A methionine on one of the target's helices sat in the middle of this binding site, flanked by charged side chains and neighboring strands and loops. The target was a TIGR03618 family F420-dependent PPOX class oxidoreductase from Streptomyces, and the binder was a nanobody. Every complex described here was modeled, and every outcome was predicted rather than measured.

Target sequence: MADEVIPRVARGWIDDRAFAVLGIPRTDGSPHLSVVWCMTDGDEVLVSTLRERLKYRLLERDPRATLLVYPRENPNSYVSVEGTVAFHEEGAADLIQALAMRYKGRPYPEEPDAERVTVRLKPERVFVRERPAAGR

Starting nanobody: QVQLVESGGGLVQPGGRLRLSCAASGFPGPISFMQWYRQSPGTERELVAAILTSLGKIDYGDSVKGRFTISRDNAKTTVYLEMNSLKPEDTATYYCSAYYGKKYYWGRGTQVTVSS

The predicted pose of the binder on its target:
Amino acid sequence: MADEVIPRVARGWIDDRAFAVLGIPRTDGSPHLSVVWCMTDGDEVLVSTLRERLKYRLLERDPRATLLVYPRENPNSYVSVEGTVAFHEEGAADLIQALAMRYKGRPYPEEPDAERVTVRLKPERVFVRERPAAGR
Amino acid sequence: QVQLVESGGGLVQPGGRLRLSCAASGFPGPISFMQWYRQSPGTERELVAAILTSLGKIDYGDSVKGRFTISRDNAKTTVYLEMNSLKPEDTATYYCSAYYGKKYYWGRGTQVTVSS
Repeated sequence: MADEVIPRVARGWIDDRAFAVLGIPRTDGSPHLSVVWCMTDGDEVLVSTLRERLKYRLLERDPRATLLVYPRENPNSYVSVEGTVAFHEEGAADLIQALAMRYKGRPYPEEPDAERVTVRLKPERVFVRERPAAGR
Repeated sequence: QVQLVESGGGLVQPGGRLRLSCAASGFPGPISFMQWYRQSPGTERELVAAILTSLGKIDYGDSVKGRFTISRDNAKTTVYLEMNSLKPEDTATYYCSAYYGKKYYWGRGTQVTVSS
């Protein structure tokens, strides 16, 4: 049996322009939530951010995050991916372009001064709730 | 200097097929993405297909998925778009694009016309 870190159905949701919410605990225990684009890469999930963003600073101090992803066509289904984050700068400009192509069908606008960073979420706990789309 | 040259456009009947080619030259290093976009009059340019080499992925626009195939030659200097089951809605100018050095480079385009 192949070891699927992200179950195939959830991988399908993540890679089909899903709505995704990234949650990061703040130091006072309250959650920082933001809507993000995402895609899988192997057993990990990629999110693009800017070094200036609060989410970058929070993850730099404590790299734990949760990503909630649900398919656009069946929002009663979802996957929760809990794990740890690593930052990668190499190829980060490529990632935001790839995400824009996937989500919007066009290039992302030029960002000459932007400091793009890839957030690479390594799953440690994955919960899938699958609800039938055909049920009325 | 950097150059992208498209070829293979033309007039075709609905249900027909065409193969577009894009030859890339003059790039000093590896191209991150090679892509096809299209634009009809009065619309914005839209993605048709992309080989995202630096990320190891291939993407298609929803309207062409299952009908069009992007591919690359072994030397990775030419990108192809195989277009099957063509519809009048596929009528557009098709542009080859390369993403290199954080910039997009564009060919001049080739016209595809699908006429009933």

Residues are numbered sequentially along each chain, not by an antibody scheme. In the starting design, the first lead, all three CDRs and part of the framework met the target around that methionine, M101. All substitutions were in the nanobody.

## Trial 1: L55F

L55, in CDR2, only grazed target D94, L95 and A98. Phenylalanine here was predicted to strengthen binding. The ring settled against all three and reached target M39 and L46, probably filling a largely hydrophobic patch that leucine could not span. Binder K57 also gained a salt bridge to target D15. This variant became the current lead.

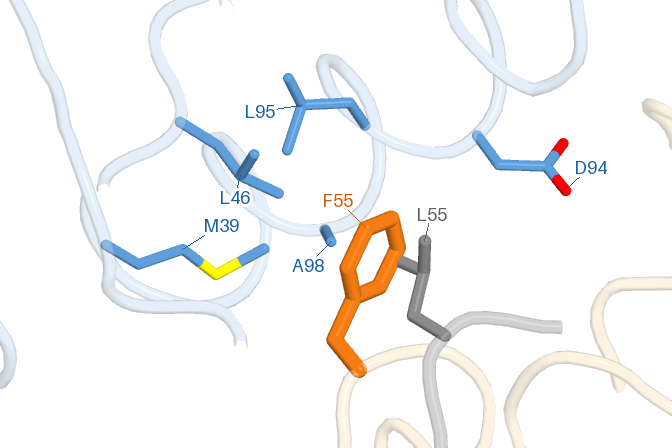
L55F beside target M39, L46, D94, L95 and A98, with the old side chain gray, the new one orange and target residues blue. In every panel, a dashed line is a polar contact in that particular model; the description keeps to bonds found in a majority of the models.

## Trial 2: D59P+Y99H

D59, in CDR2, formed a salt bridge with target R102, while Y99, in CDR3, hydrogen-bonded to target D94 and lay against Q97. The pair was predicted to be severely damaging, and no reliable complex emerged. Lost charge pairing, proline's backbone constraint or the smaller ring could each have contributed.

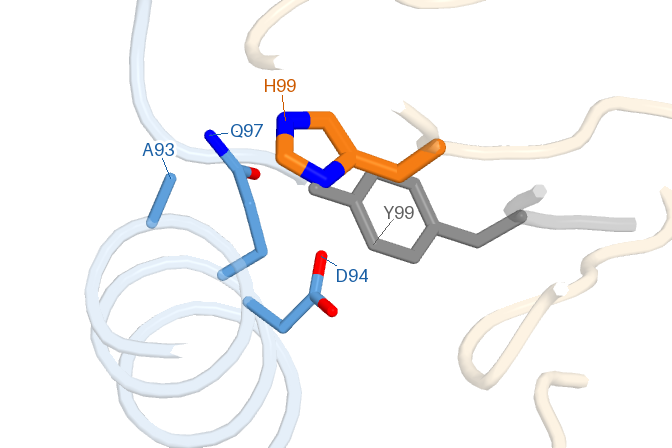
Y99H near target A93, D94 and Q97.

## Trial 3: F55L+I58T

F55 covered the hydrophobic patch, whereas I58, also in CDR2, just brushed target R102. The calculation strongly disfavored the combination and could not place the binder with confidence. Leucine presumably gave up the ring's contacts, but the starting design had docked with L55, so threonine may have added to the harm.

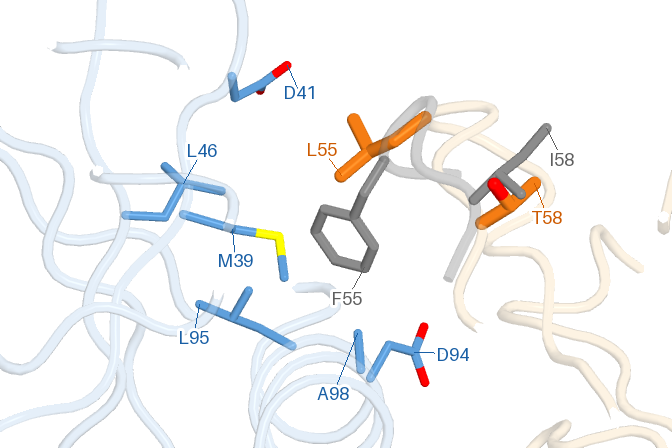
F55L+I58T with target M39, D41, L46, D94, L95 and A98.

## Trial 4: D59E+Y99N

D59 was paired with target R102, and Y99 rested on target D94 and Q97. Replacing both was predicted to weaken binding greatly. In a shifted pose, E59 met target M101 instead of the arginine, and N99 scarcely reached Q97. Keeping the negative charge had not preserved the salt bridge, although the lost tyrosine might equally explain the outcome.

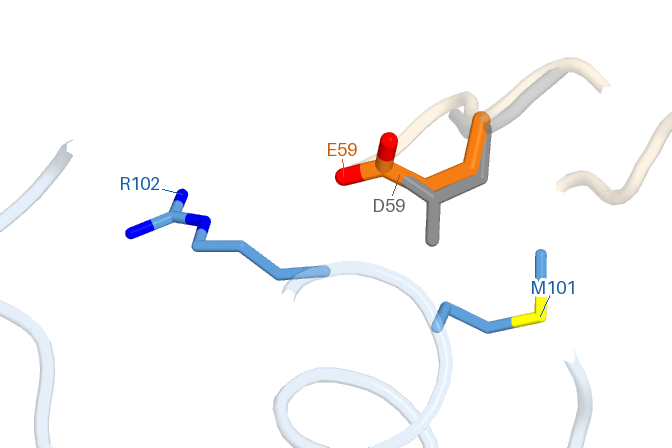
D59E near target M101 and R102, with the old binder superposed on the new pose.

## Trial 5: S32D+F33Y

In CDR1, S32 made slight contact with target D94, and F33 lay against D94, Q97 and A98. The double substitution was heavily disfavored by the calculation. The nanobody docked differently, with Y33 on target F127 and D32 near R125. Repulsion between the new aspartate and target D94, or crowding by the added hydroxyl, may have displaced it.

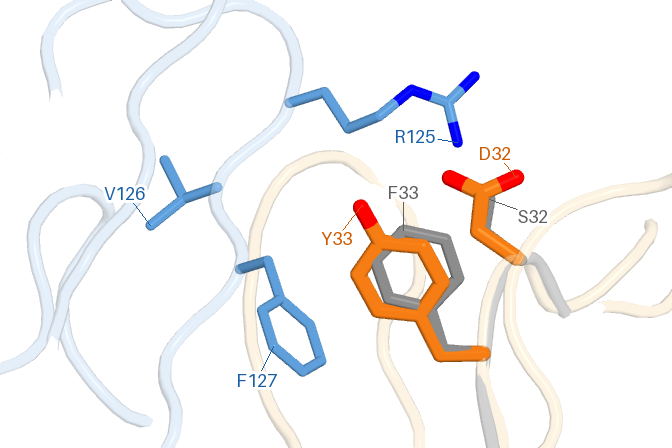
S32D+F33Y near target R125, V126 and F127, with the old binder superposed on the new pose.

## Trial 6: L52Y

L52, in CDR2, touched target A98 and M101. Tyrosine was predicted to weaken binding substantially. It kept only the A98 contact, while binder K57 left target R102 and binder Y99 lost its hydrogen bond to D94. The larger ring apparently fitted poorly among the current lead's side chains.

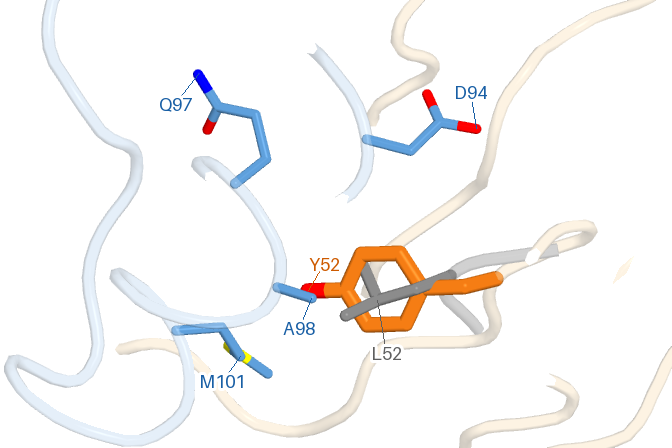
L52Y with target D94, Q97, A98 and M101, the old binder superposed on the new pose.

## Trial 7: F33P

F33 faced the target helix at D94, Q97 and A98. With proline, the change was predicted to be highly damaging, and the model offered no dependable pose. Proline removed both the ring and a backbone NH, and may have distorted CDR1.

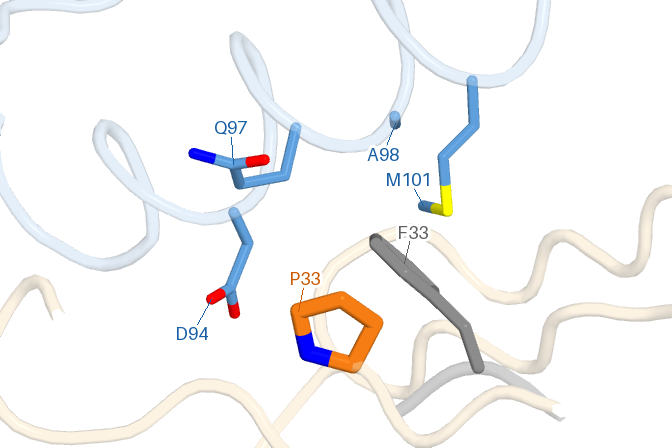
F33P beside target D94, Q97, A98 and M101.

## Trial 8: F33R

Arginine next replaced the same ring over target D94, Q97 and A98. The calculation disfavored it sharply, again without settling on a complex. Despite the nearby aspartate, a long, charged side chain may have been hard to bury here.

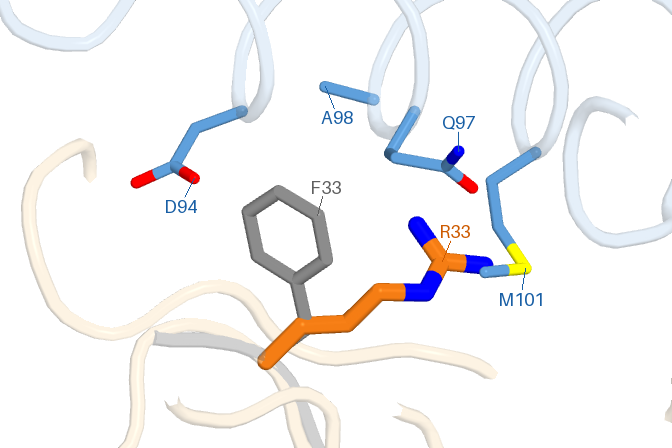
F33R near target D94, Q97, A98 and M101, with the variant superposed on the earlier design's pose.

## Trial 9: F33N+L52Y

F33 and L52 bordered the same stretch of helix, both touching target A98. Changing them together was predicted to be advantageous. N33 hydrogen-bonded to the backbone of target D94, and Y52 contacted both A98 and M101. Since L52Y alone had fared badly, the smaller asparagine probably made room for tyrosine. Both substitutions entered the current lead.

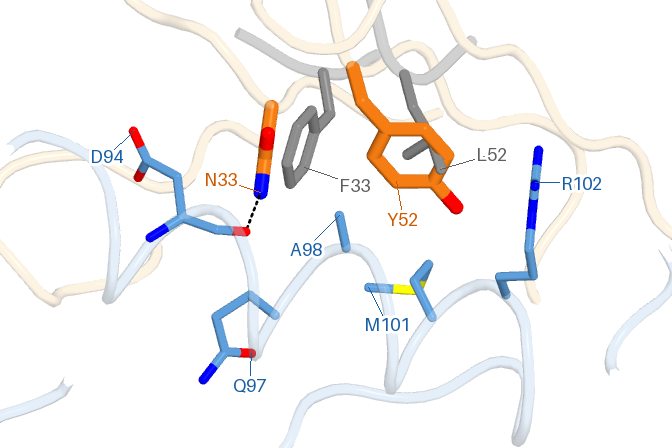
F33N+L52Y with target D94, Q97, A98, M101 and R102.

## Trial 10: Y52N

Y52 now covered target A98 and M101. Asparagine in its place was predicted to weaken binding markedly. N52 hydrogen-bonded to target D94 but left both nonpolar contacts, and binder N33 lost its bond to the target backbone. New polar contacts apparently could not replace hydrophobic coverage of the helix.

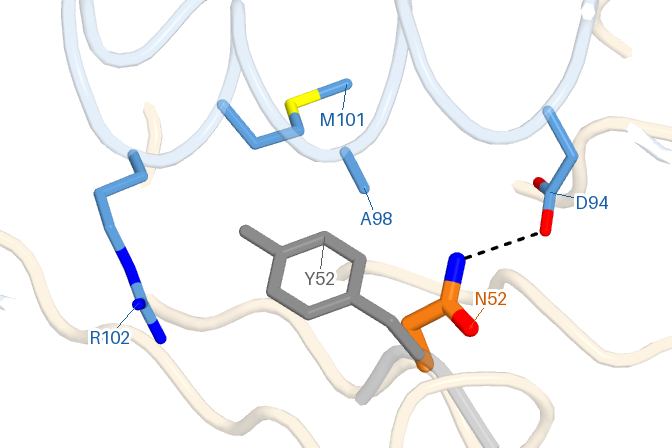
Y52N among target D94, A98, M101 and R102.

## Trial 11: S54R

S54, in CDR2, made only glancing contact with target D41. Arginine was favored by the calculation. It lay against target G91 and formed a salt bridge with D94, while binder Y52 gained a hydrogen bond to the backbone of target R102. Its length and charge likely suited this acidic edge of the site, and it joined the current lead.

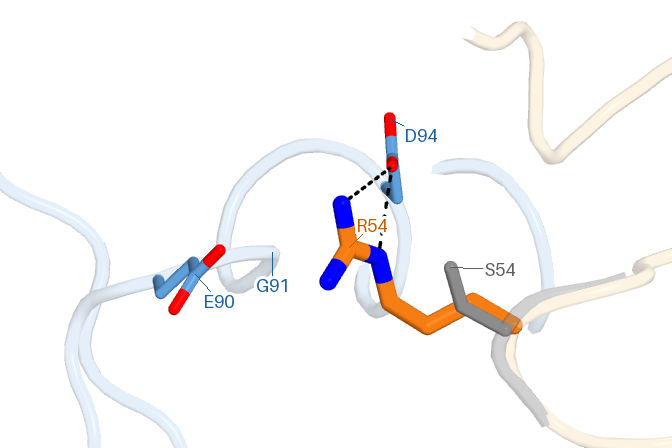
S54R near target E90, G91 and D94.

## Trial 12: D59N

D59 still held its salt bridge to target R102. Its neutral counterpart was predicted to weaken binding. N59 stayed against R102 and hydrogen-bonded to the backbone of target M101, but the salt bridge disappeared, as did binder Y52's backbone bond to R102. With shape nearly unchanged, the missing charge was the likeliest cause.

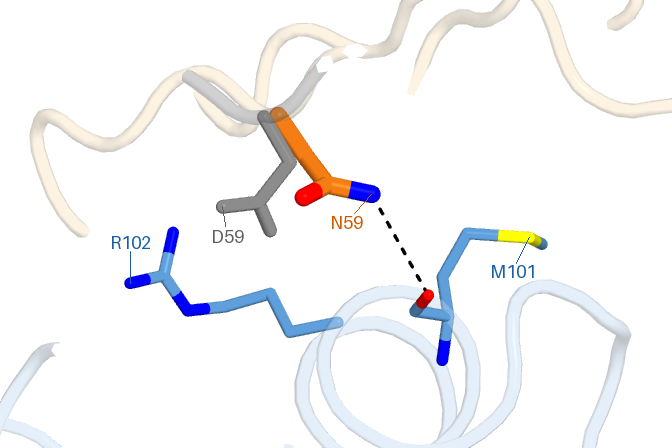
D59N beside target M101 and R102.

## Trial 13: N33L+R54S

N33 bonded to the backbone of target D94, and R54 paired with its side chain. The calculation strongly disfavored exchanging the two. L33 touched target Q97, S54 made only a neutral hydrogen bond to D94, and binder Q35 and Y37 slipped off target M101. Losing both original links to D94 probably loosened the fit, though leucine's share was not isolated.

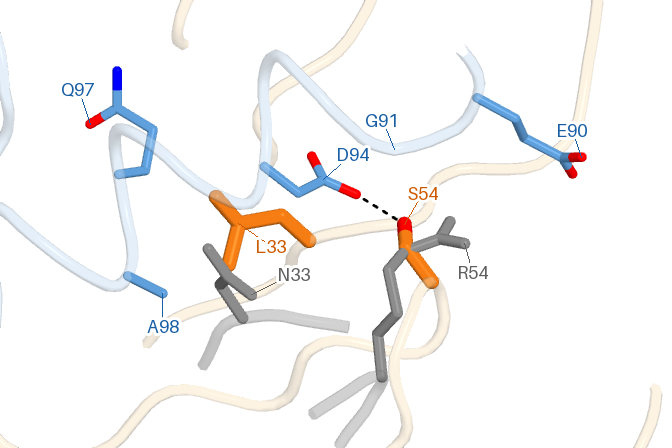
N33L+R54S with target E90, G91, D94, Q97 and A98.

## Trial 14: K102V+Y104M

In CDR3, binder K102 touched target A93, while Y104 hydrogen-bonded to target Q97 and lay against M101 and P107. This pair was predicted to be very damaging. V102 merely skimmed target E110, and M104 retained only P107. Both substitutions withdrew contacts from the helix, which plausibly explained the loss without singling out either.

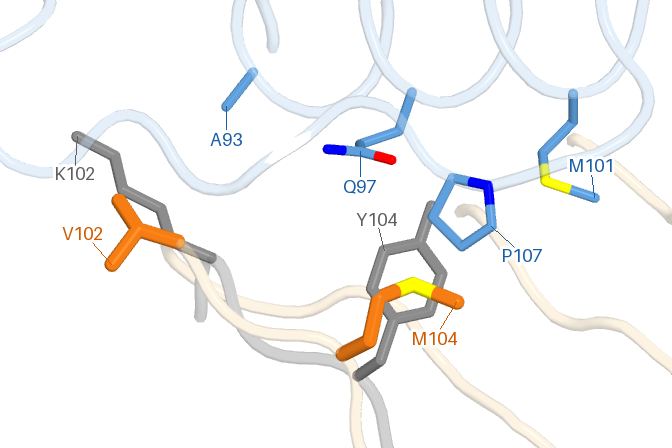
K102V+Y104M near target A93, Q97, M101 and P107.

## Trial 15: Y52L

Y52 contacted target A98 and M101 and bonded to the backbone of R102. The return to leucine was disfavored by the calculation. L52 kept the nonpolar contacts but could not make the hydrogen bond, and binder N33 lost its own bond to target D94. Alongside trial 6, this suggested that the preference at position 52 depended on its neighbors.

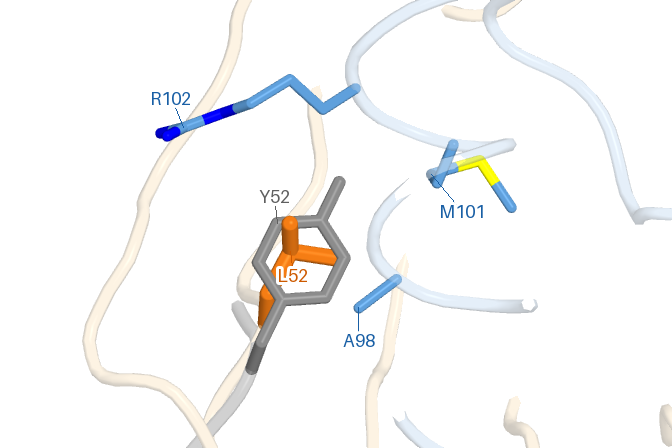
Y52L beside target A98, M101 and R102.

## Trial 16: F55L+K57R

F55 filled the hydrophobic patch, and K57, also in CDR2, formed a salt bridge with target D15 and hydrogen bonds with T40. Together the substitutions were predicted to weaken binding considerably. L55 reached only target D94 and L95. R57 kept a bond to the T40 backbone but lost D15 and brought its positive charge close to target R102. Poorer filling and repulsion may both have counted.

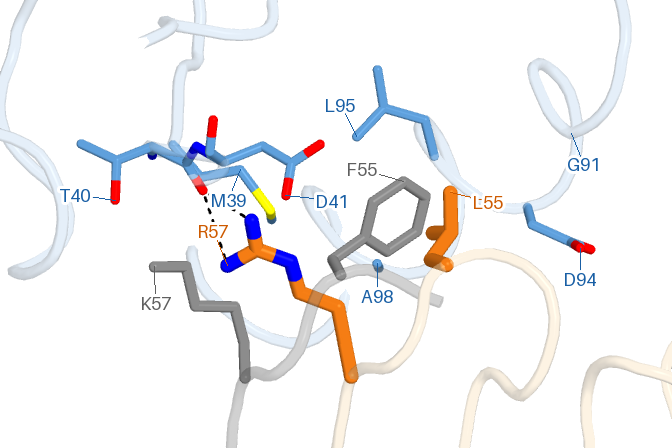
F55L+K57R with target M39, T40, D41, G91, D94, L95 and A98.

## The final design

The best design was the lead from trial 11, carrying F33N+L52Y+S54R+L55F. Its interface was modeled with confidence, and it was predicted to bind far more strongly than the starting nanobody.

Final nanobody: QVQLVESGGGLVQPGGRLRLSCAASGFPGPISNMQWYRQSPGTERELVAAIYTRFGKIDYGDSVKGRFTISRDNAKTTVYLEMNSLKPEDTATYYCSAYYGKKYYWGRGTQVTVSS

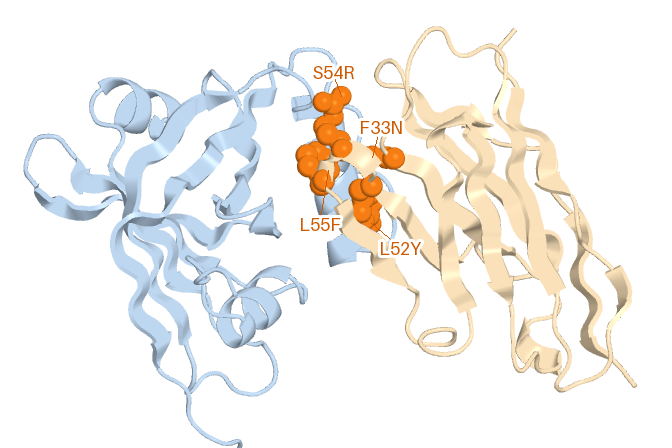
The whole final complex, with the target pale blue, the binder pale orange and side chains that differ from the start as orange spheres.

## What the predictions favored

The predictions favored a binder that covered the nonpolar face of the target helix and matched the charges around it. CDR2 carried much of the interface, with phenylalanine at 55 for the patch around target M39, L46 and L95, and tyrosine at 52 over A98 and M101. That tyrosine was favored only in designs with the small, polar N33. Binder Q35, Y37 and L47 also surrounded target M101 but were never varied.

At the edges, the calculation preferred arginine at 54 opposite target D94 and aspartate at 59 opposite target R102. Binder K57, Y99, K102 and Y104 appeared worth keeping, although each was changed only alongside another residue.

The changes to avoid, on these predictions, were shrinking the rings at 52 and 55, neutralizing D59, placing proline or arginine at 33, and combining Y52 with F33.